The starting design was a 122-residue nanobody set against an MBL fold metallo-hydrolase from Bacteroidota, with CDR2 lying mostly on target loops and CDR3 reaching across neighbouring helices.

Target sequence: MVHSLKNDSIGNFRVIETPGHSAGHISLFRERDGVLIIGDAATNMNLLTTVPGLGLPPKIFTSDQQQNIRSLQKLAGLNPSMICFGHGPVMRNTDRKFEQFAAKCVSWFNS

Starting nanobody: QVQLVESGGGSVQPGESLRLSCQASGRIFSNSVMAWYRQAPGKQRELVARIGISGRPIYGDSAWGRFTISRDNTRNTVYLQMTSLNVEDTAVYYCNGLPIGGSPTVASADYWGRGTQVTVSS

Computed backbone of the complex, before any changes:
Amino acid sequence: MVHSLKNDSIGNFRVIETPGHSAGHISLFRERDGVLIIGDAATNMNLLTTVPGLGLPPKIFTSDQQQNIRSLQKLAGLNPSMICFGHGPVMRNTDRKFEQFAAKCVSWFNS
Amino acid sequence: QVQLVESGGGSVQPGESLRLSCQASGRIFSNSVMAWYRQAPGKQRELVARIGISGRPIYGDSAWGRFTISRDNTRNTVYLQMTSLNVEDTAVYYCNGLPIGGSPTVASADYWGRGTQVTVSS
Repeated sequence: MVHSLKNDSIGNFRVIETPGHSAGHISLFRERDGVLIIGDAATNMNLLTTVPGLGLPPKIFTSDQQQNIRSLQKLAGLNPSMICFGHGPVMRNTDRKFEQFAAKCVSWFNS
Repeated sequence: QVQLVESGGGSVQPGESLRLSCQASGRIFSNSVMAWYRQAPGKQRELVARIGISGRPIYGDSAWGRFTISRDNTRNTVYLQMTSLNVEDTAVYYCNGLPIGGSPTVASADYWGRGTQVTVSS
């Protein structure tokens, strides 16, 4: 019951509803140190070449790309320090790479 | 379109404190991740502190234990409280914003103030 987990804690992690990739998609955020377990809202690896780098999941695997981009905006606003992905290496967010990525996704979607 | 105006810089002696302020024009501030950077002569610009939309901060190594970033969304202002200043803190301090929420018509590029000089000397 993903929606019933809203505002629930999983250990030291807060559940954040991040729909888009799937309707019930969630991410987990640990406030004390800024660790974000993003799920499938973004990747840090090209799924064809395996080259590391921030990206959106392939469009064919994402049910609502506009909603997914809104979820990325929500996550970027949390100012995470470290992001764990389902695909690709863990990323430290010291140079605002994730925030820049989210902003670029918004711009790209509206062009 | 967006203007950032820094204030509060000046000359102080080692060990003293300063509070920098940065005021933004318009509504974009509340949907921006805000930051302070600094650039000393002959050095690259470096992150001092960032603050998320909800107020979660990240500090660069230069701010370690001495500086505090905060924001007041009702006043469109971000602050940098600097304590225990030393000569290595001498730099131009720049306010920066990166819009990430709200209206998608705003450019993805970040926006910068002109900077305020902080000088620490005995």

None of these binders was made or assayed; structures and outcomes alike were computed. Numbering runs sequentially along each chain and follows no antibody scheme.

In CDR2, Arg56 lay against target Phe29 and hydrogen-bonded to target Glu31, Asp33, Asn79 and Ser81. Binder Arg50 and Ile58 also met target Asn79, while Ile53 paired its backbone with that of target Gly77. In CDR3, Leu98 and Ile100 rested on the helices around target Glu99 and Gln73, and binder Asn96 and Asp110 both engaged target Arg96.

Asp110Gln removed the CDR3 charge that formed a salt bridge with target Arg96. With the starting design as the baseline, it lowered predicted affinity. The variant could not be placed reliably, but a neutral amide was probably a poorer partner for arginine than the carboxylate.

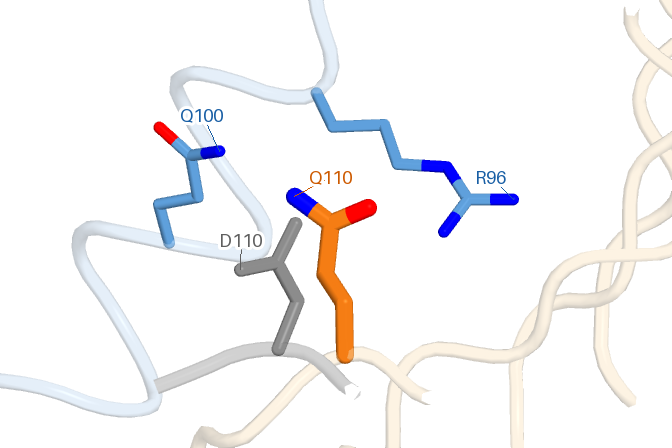
Asp110Gln beside target Arg96 and Gln100, with the old side chain gray, the new one orange and target residues blue. Only one of the repeated predictions is pictured each time, with dashes for its possible hydrogen bonds; the text counts only contacts that most of the models share.

Ile51Asn/Ile53Phe changed two CDR2 residues, the first grazing target Asn79 and the second lying on target Gly77. Modelled binding was far weaker than in the starting design, and no dependable pose emerged. A phenyl ring may have been too bulky where the backbones met, or Asn51 may have unsettled the loop.

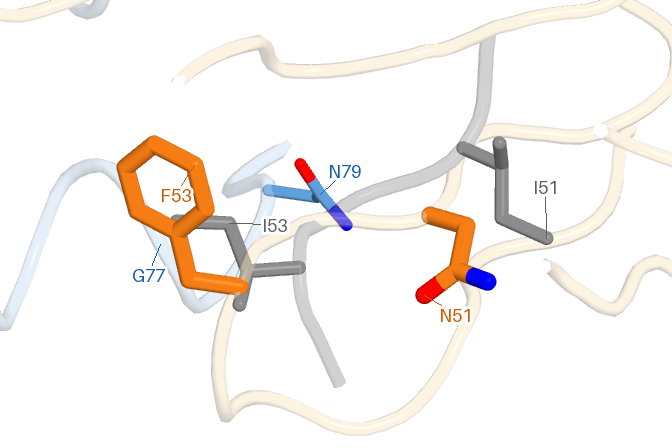
Ile51Asn and Ile53Phe with target Gly77 and Asn79.

Ile58Leu/Asp110Lys reshaped a side chain resting on target Asn79 and reversed the charge facing target Arg96. If tested, it would be expected to come out behind the starting design. Its geometry was uncertain. Repulsion between lysine and arginine was a plausible cause, though the leucine's share could not be separated.

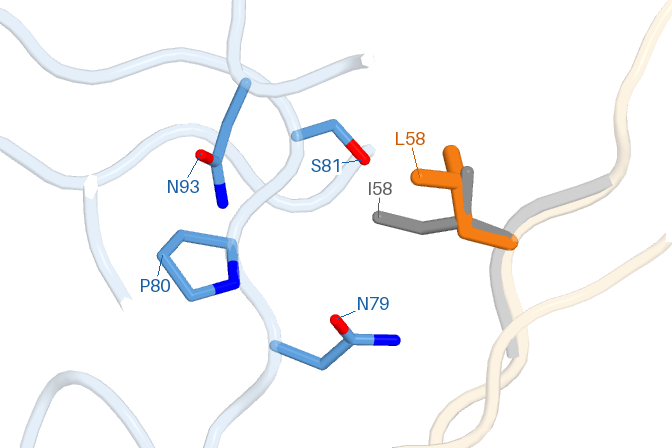
Ile58Leu, laid onto the earlier pose, near target Asn79, Pro80, Ser81 and Asn93.

Ile58Thr/Pro99Trp altered the same contact with target Asn79, along with a CDR3 proline that just reached target Ala103. This variant was predicted to bind far more tightly than the start and became the current lead. Both new side chains touched the target only lightly. Binder Arg56 gained packing against target Gly34, and Arg50 lost its hydrogen bond to target Asn79. These small shifts did not explain so large a gain, and neither mutation could be credited alone.

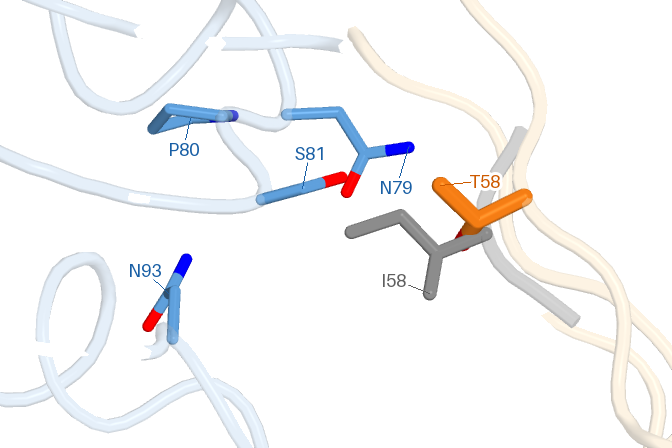
Ile58Thr with target Asn79, Pro80, Ser81 and Asn93.

Arg50Tyr/Gly52Ile replaced an arginine lying against target Asn79 and the like-charged Arg96, plus a glycine skimming target Gly77 and Asn79. Relative to the current lead, the pair sharply lowered computed affinity and left the binding mode unresolved. Any relief of charge repulsion was perhaps outweighed by crowding from a branched side chain at position 52.

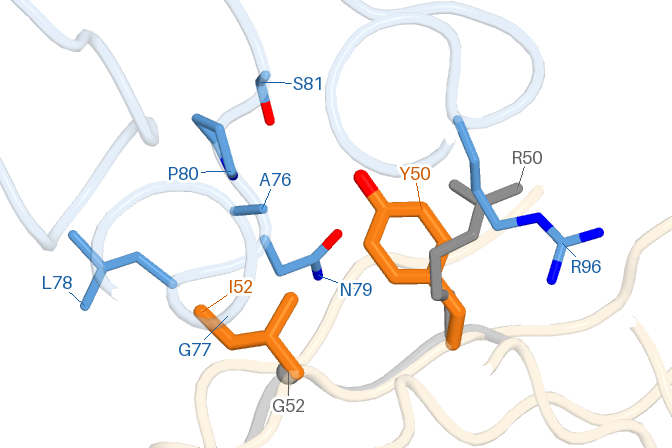
Arg50Tyr and Gly52Ile, overlaid on the earlier pose, with target Gly77, Asn79 and Arg96.

Gly101His/Ser103Leu enlarged a CDR3 glycine whose backbone bonded to target Gln73 and a serine with no lasting contact. The predicted association was weaker than in the current lead. Both new residues made backbone hydrogen bonds to target Gln73, and binder Val33 and Pro104 gained packing. However, Arg56 lost its bonds to target Glu31 and Asp33, and Leu98 left target Arg96, suggesting that the added bulk was accommodated at a cost elsewhere.

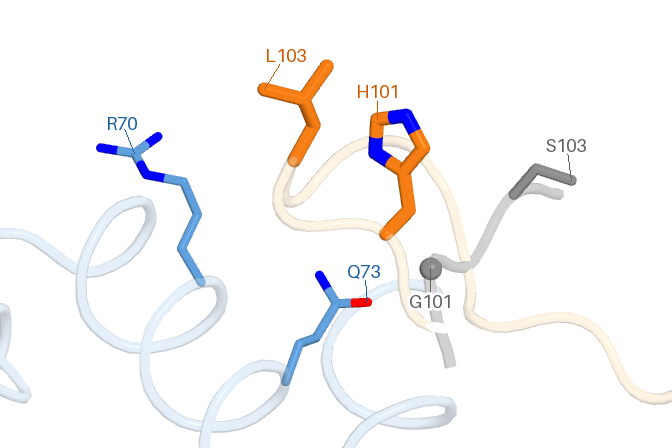
Gly101His and Ser103Leu beside target Arg70 and Gln73.

Arg56Lys/Gly101Arg changed the residue linking the target loops around Glu31 and Asn79, together with the glycine bonded to target Gln73. In a test, it would be expected to fall far behind the current lead. No trustworthy complex was obtained. Lysine kept the charge but probably could not reproduce arginine's spread of hydrogen bonds; Arg101 may also have interfered.

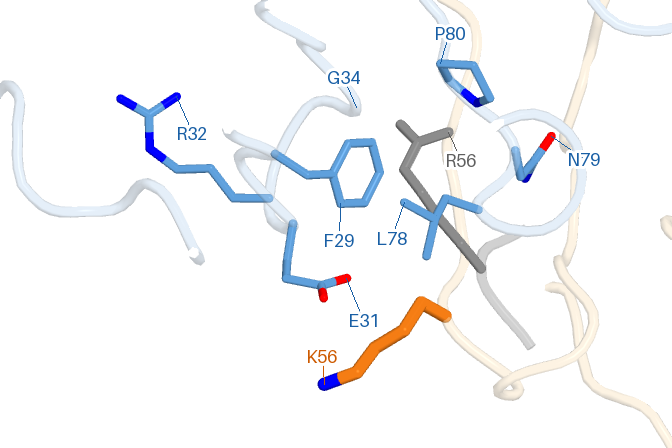
Arg56Lys among target Phe29, Glu31, Gly34 and Asn79.

Gly52Pro/Asn96Asp replaced the glycine near target Gly77 and Asn79 and the asparagine hydrogen-bonded to target Arg96. The variant was computed to bind much less tightly than the current lead, with no clear placement. Aspartate could in principle pair with arginine, so proline's backbone restriction was a likelier culprit, though it was not isolated.

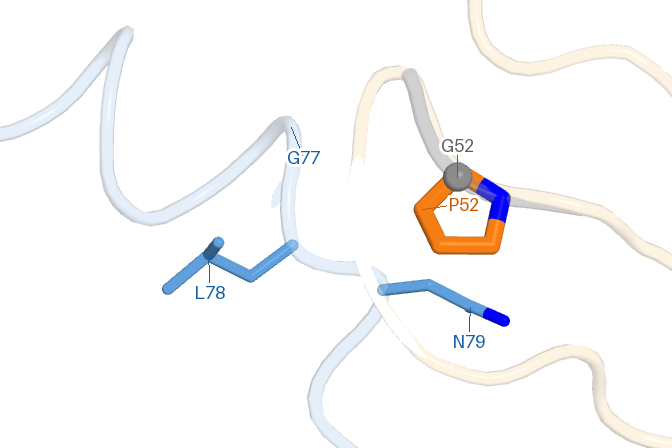
Gly52Pro, superposed on the earlier pose, with target Gly77, Leu78 and Asn79.

Ser54Asp/Gly101Pro/Ser103Gly changed a CDR2 serine brushing target Gly77 and Leu78, the glycine bonded to target Gln73, and the unengaged CDR3 serine. Together they raised predicted affinity over the current lead, and all three were carried forward. Asp54 formed a salt bridge with target Arg14 and leaned on target Leu78, while the Pro101 and Gly103 backbones bonded to target Gln73. Binder Asn96 and Ile100 each gave up hydrogen bonding. The new charge pair may have helped, as may a CDR3 turn better shaped by proline and glycine.

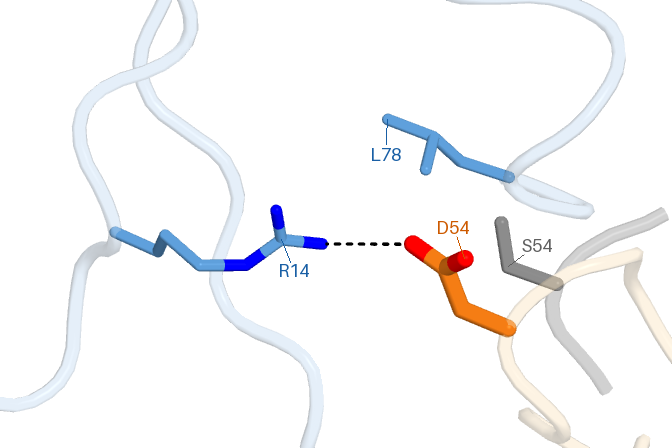
Ser54Asp with target Arg14 and Leu78.

Pro57His/Val106Tyr altered two peripheral residues: the proline lightly touched target Asn79, and the valine skirted target Gln73, Val106 and Asn110. Modelled binding was far weaker than in the current lead, and the pose was indeterminate. The slight original contacts offered no explanation.

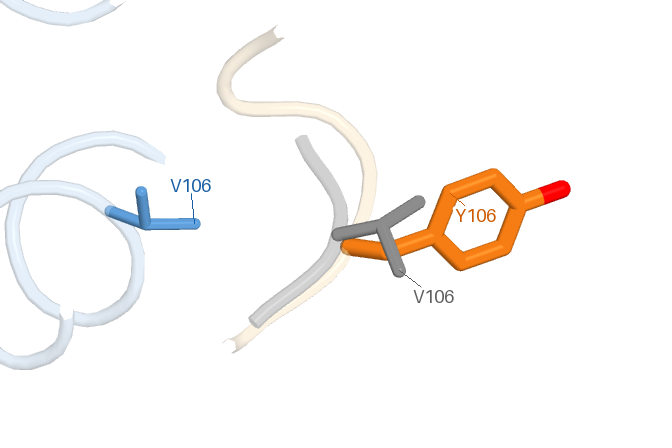
Binder Val106Tyr beside the target's own Val106.

Arg56His exchanged the residue then packed against target Phe29, Glu31 and Gly34 and hydrogen-bonded to target Asn79 and Ser81. It was predicted to come out ahead of the current lead, and it was kept. His56 nestled against target Phe29, Asp33 and Gly34, bonded to the backbone of target Glu31 and to target Ser81, and retained its own backbone bond to target Asn79. The site apparently suited a compact, flat, polar group and did not require arginine's length.

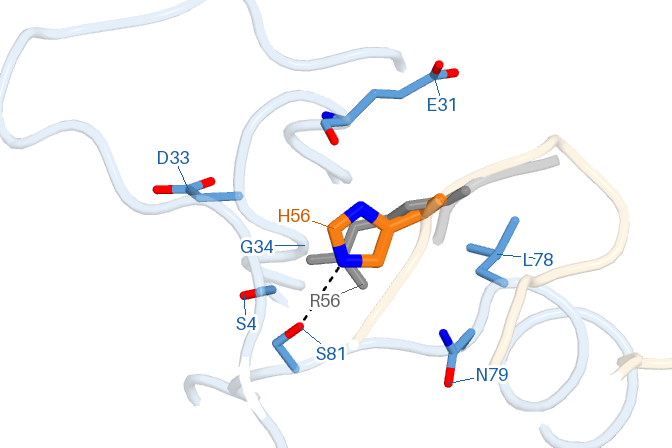
Arg56His among target Glu31, Asp33, Gly34, Asn79 and Ser81.

His56Ser put a small hydroxyl side chain in place of the ring between target Phe29, Glu31 and Ser81. The variant was predicted to bind far less tightly than the current lead and could not be positioned with confidence. Serine was probably too short to fill the site and bridge both target loops.

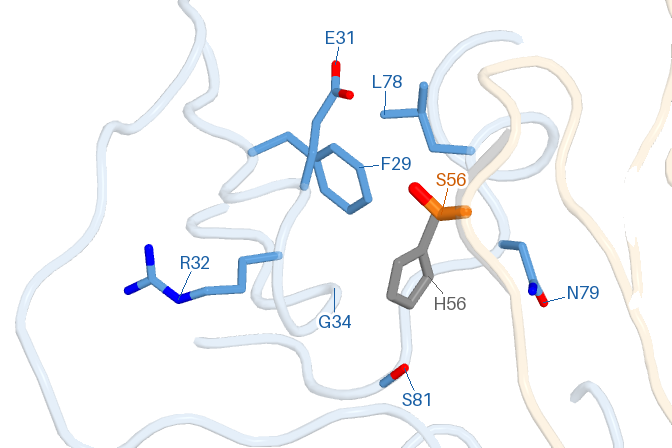
His56Ser, laid onto the earlier pose, with target Phe29, Glu31, Asn79 and Ser81.

Ile51Gln/Pro104Ile changed a marginal neighbour of target Asn79 and a CDR3 proline seated on target Gln66, Ile69, Arg70 and Phe109. With the current lead as the baseline, computed affinity rose, and both mutations were retained. Gln51 remained marginal. Ile104 kept the proline's partners, added target Val106 and made a backbone hydrogen bond to target Asn110, while binder Ala107 settled onto target Ala103 and Val106. Fuller coverage of this partly hydrophobic helical patch was a likely reason, although neither mutation was tried alone.

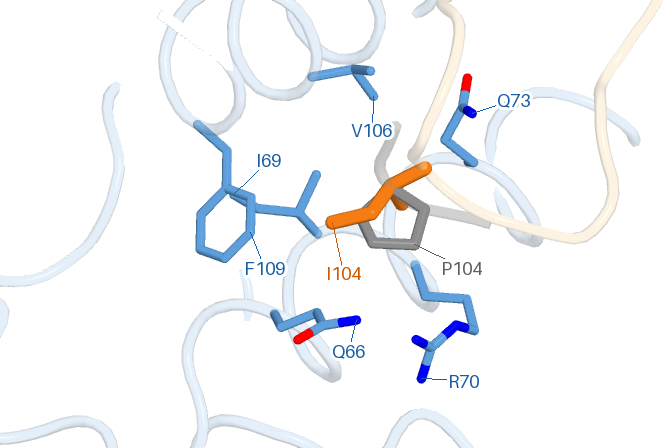
Pro104Ile with target Gln66, Ile69, Arg70, Val106 and Phe109.

His56Phe/Ile100Leu replaced the ring hydrogen-bonded to target Glu31 and Ser81 and the isoleucine resting on target Gln73. Predicted binding was much weaker than in the current lead, with no reliable structure. Phenylalanine's ring cannot make histidine's hydrogen bonds, which may have mattered, as may the altered branching at position 100.

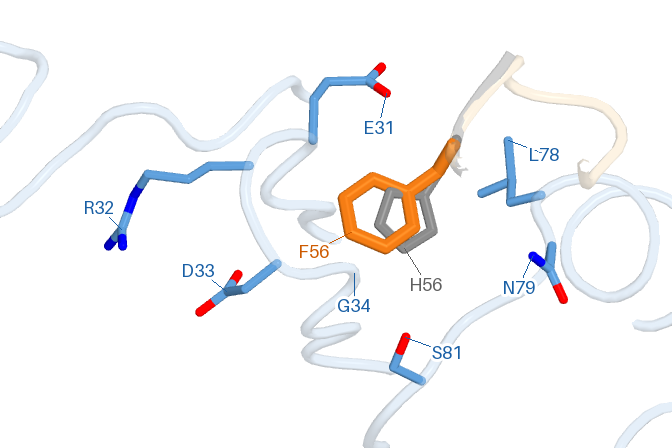
His56Phe, overlaid on the earlier pose, near target Glu31, Asp33, Asn79 and Ser81.

Val33Leu/His56Gly lengthened a CDR1 residue touching target Gly77 and deleted the side chain spanning target Phe29, Glu31 and Ser81. If tested, it would be expected to trail the current lead by a wide margin. Leu33 additionally reached target Asn79 and Glu99, but Gly56 kept only the backbone bond to target Asn79, and binder Ala107 lost its packing. New backbone bonds from binder Asp54 apparently could not compensate for the emptied site.

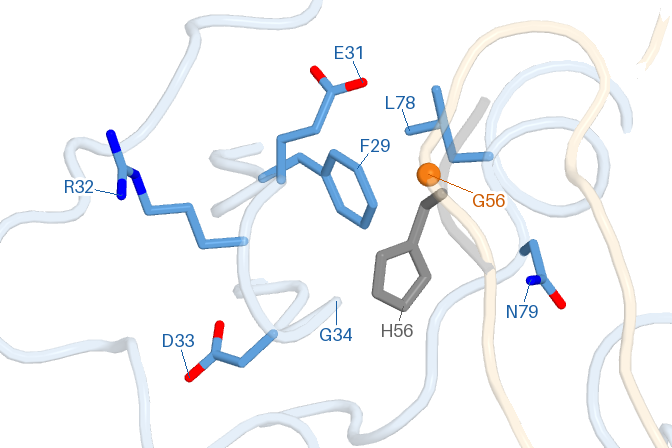
His56Gly with target Phe29, Glu31, Asp33, Gly34 and Asn79.

Gln51Ser/Thr58Ser/Leu98Tyr trimmed two neighbours of target Asn79, the threonine by then hydrogen-bonded to it, and enlarged the leucine on target Glu99. The variant was modelled as binding less tightly than the current lead. Ser58 kept the hydrogen bond and Tyr98 added contact with target Arg96, but binder Arg50 lost a backbone bond to target Asn79, and Ala107 lost contact with the target helix. The larger ring may have shifted how the binder sat.

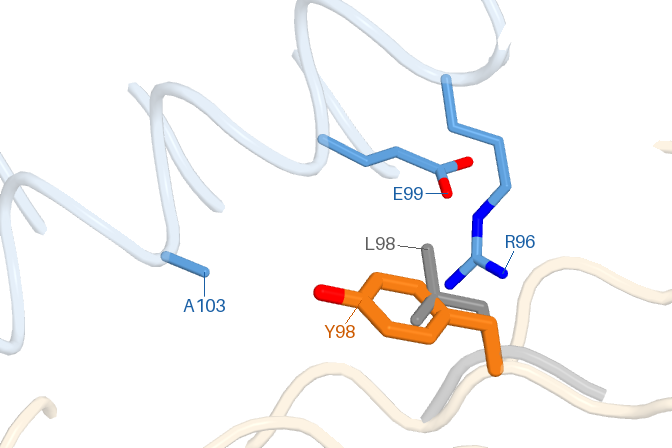
Leu98Tyr beside target Arg96, Glu99 and Ala103.

Val33Tyr/Pro101His/Ser108Gln enlarged the valine on target Gly77, a proline grazing target Gln73, and a serine loosely facing target Gln73, Glu99 and Ala103. Against the current lead, predicted affinity dropped steeply, and the orientation could not be established. The combined bulk may have held the surfaces apart.

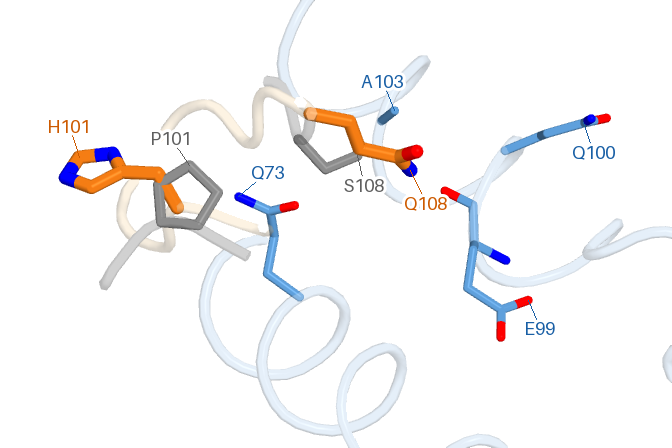
Pro101His and Ser108Gln, superposed on the earlier pose, with target Gln73, Glu99, Gln100 and Ala103.

Ile100Trp/Pro101Ser changed adjacent residues at target Gln73, the first packed against it and the second in faint contact. The computed interaction was far weaker than in the current lead and yielded no credible pose. Tryptophan may not have fitted against the helix, and losing proline may have loosened the turn.

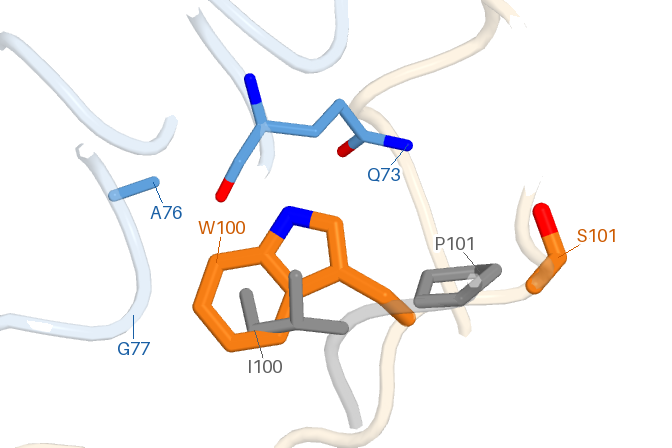
Ile100Trp and Pro101Ser, laid onto the earlier pose, with target Gln73, Ala76 and Gly77.

His56Thr/Ile104Phe replaced the histidine bonded to target Glu31 and Ser81 and the isoleucine covering target Ile69, Val106 and Phe109. It was expected to come out far behind the current lead, and its contacts remained undetermined. Threonine probably lacked reach, as serine had, while a rigid phenyl ring may have fitted the helical patch poorly.

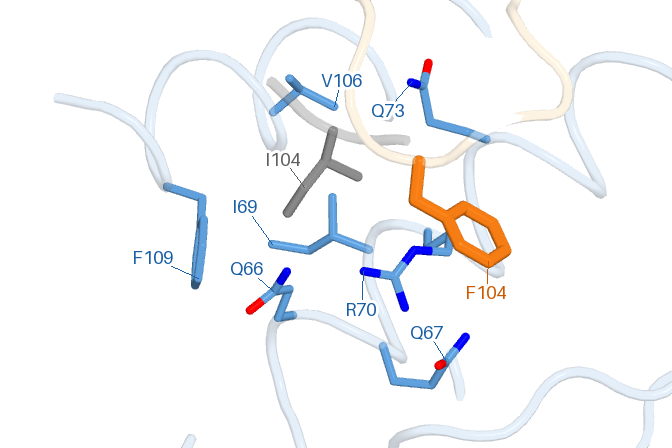
Ile104Phe, overlaid on the earlier pose, among target Gln66, Ile69, Arg70, Val106 and Phe109.

The best design overall carried Ile51Gln/Ser54Asp/Arg56His/Ile58Thr/Pro99Trp/Gly101Pro/Ser103Gly/Pro104Ile. It was predicted to bind far more tightly than the start, with a confidently modelled interface.

Final nanobody: QVQLVESGGGSVQPGESLRLSCQASGRIFSNSVMAWYRQAPGKQRELVARQGIDGHPTYGDSAWGRFTISRDNTRNTVYLQMTSLNVEDTAVYYCNGLWIPGGITVASADYWGRGTQVTVSS

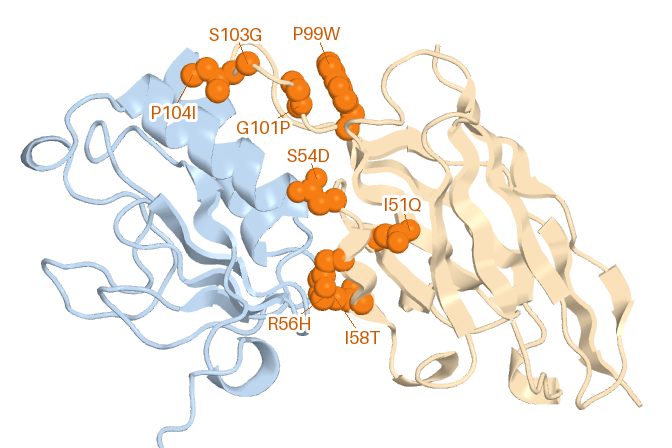
The whole final complex, with the target pale blue, the binder pale orange and side chains that differ from the start as orange spheres.

The predictions favored a binder that held two regions of this target. At the target loops, they preferred histidine at binder position 56, packing against target Phe29 while hydrogen-bonding to target Glu31 and Ser81; this was the only gain traced to a single mutation. Around it, the favored CDR2 had a small Gly52, Ile53 backbone-paired with target Gly77, an acidic Asp54 facing target Arg14, and Arg50 and Thr58 at target Asn79. On the target helices, the predictions favored modest aliphatic side chains: Leu98, Ile100, Ala107 and Ile104, the last spread over target Ile69, Val106 and Phe109 after a turn containing Pro101 and Gly103. They also favored an acid at binder position 110 to meet target Arg96.

They argued against neutralizing that acid or shrinking position 56 to serine. With less certainty, because the mutations came in combinations, they disfavored lysine, phenylalanine, glycine or threonine at binder position 56, replacement of Gly52, and large aromatic rings at binder positions 33, 50, 53, 98, 100, 104 and 106.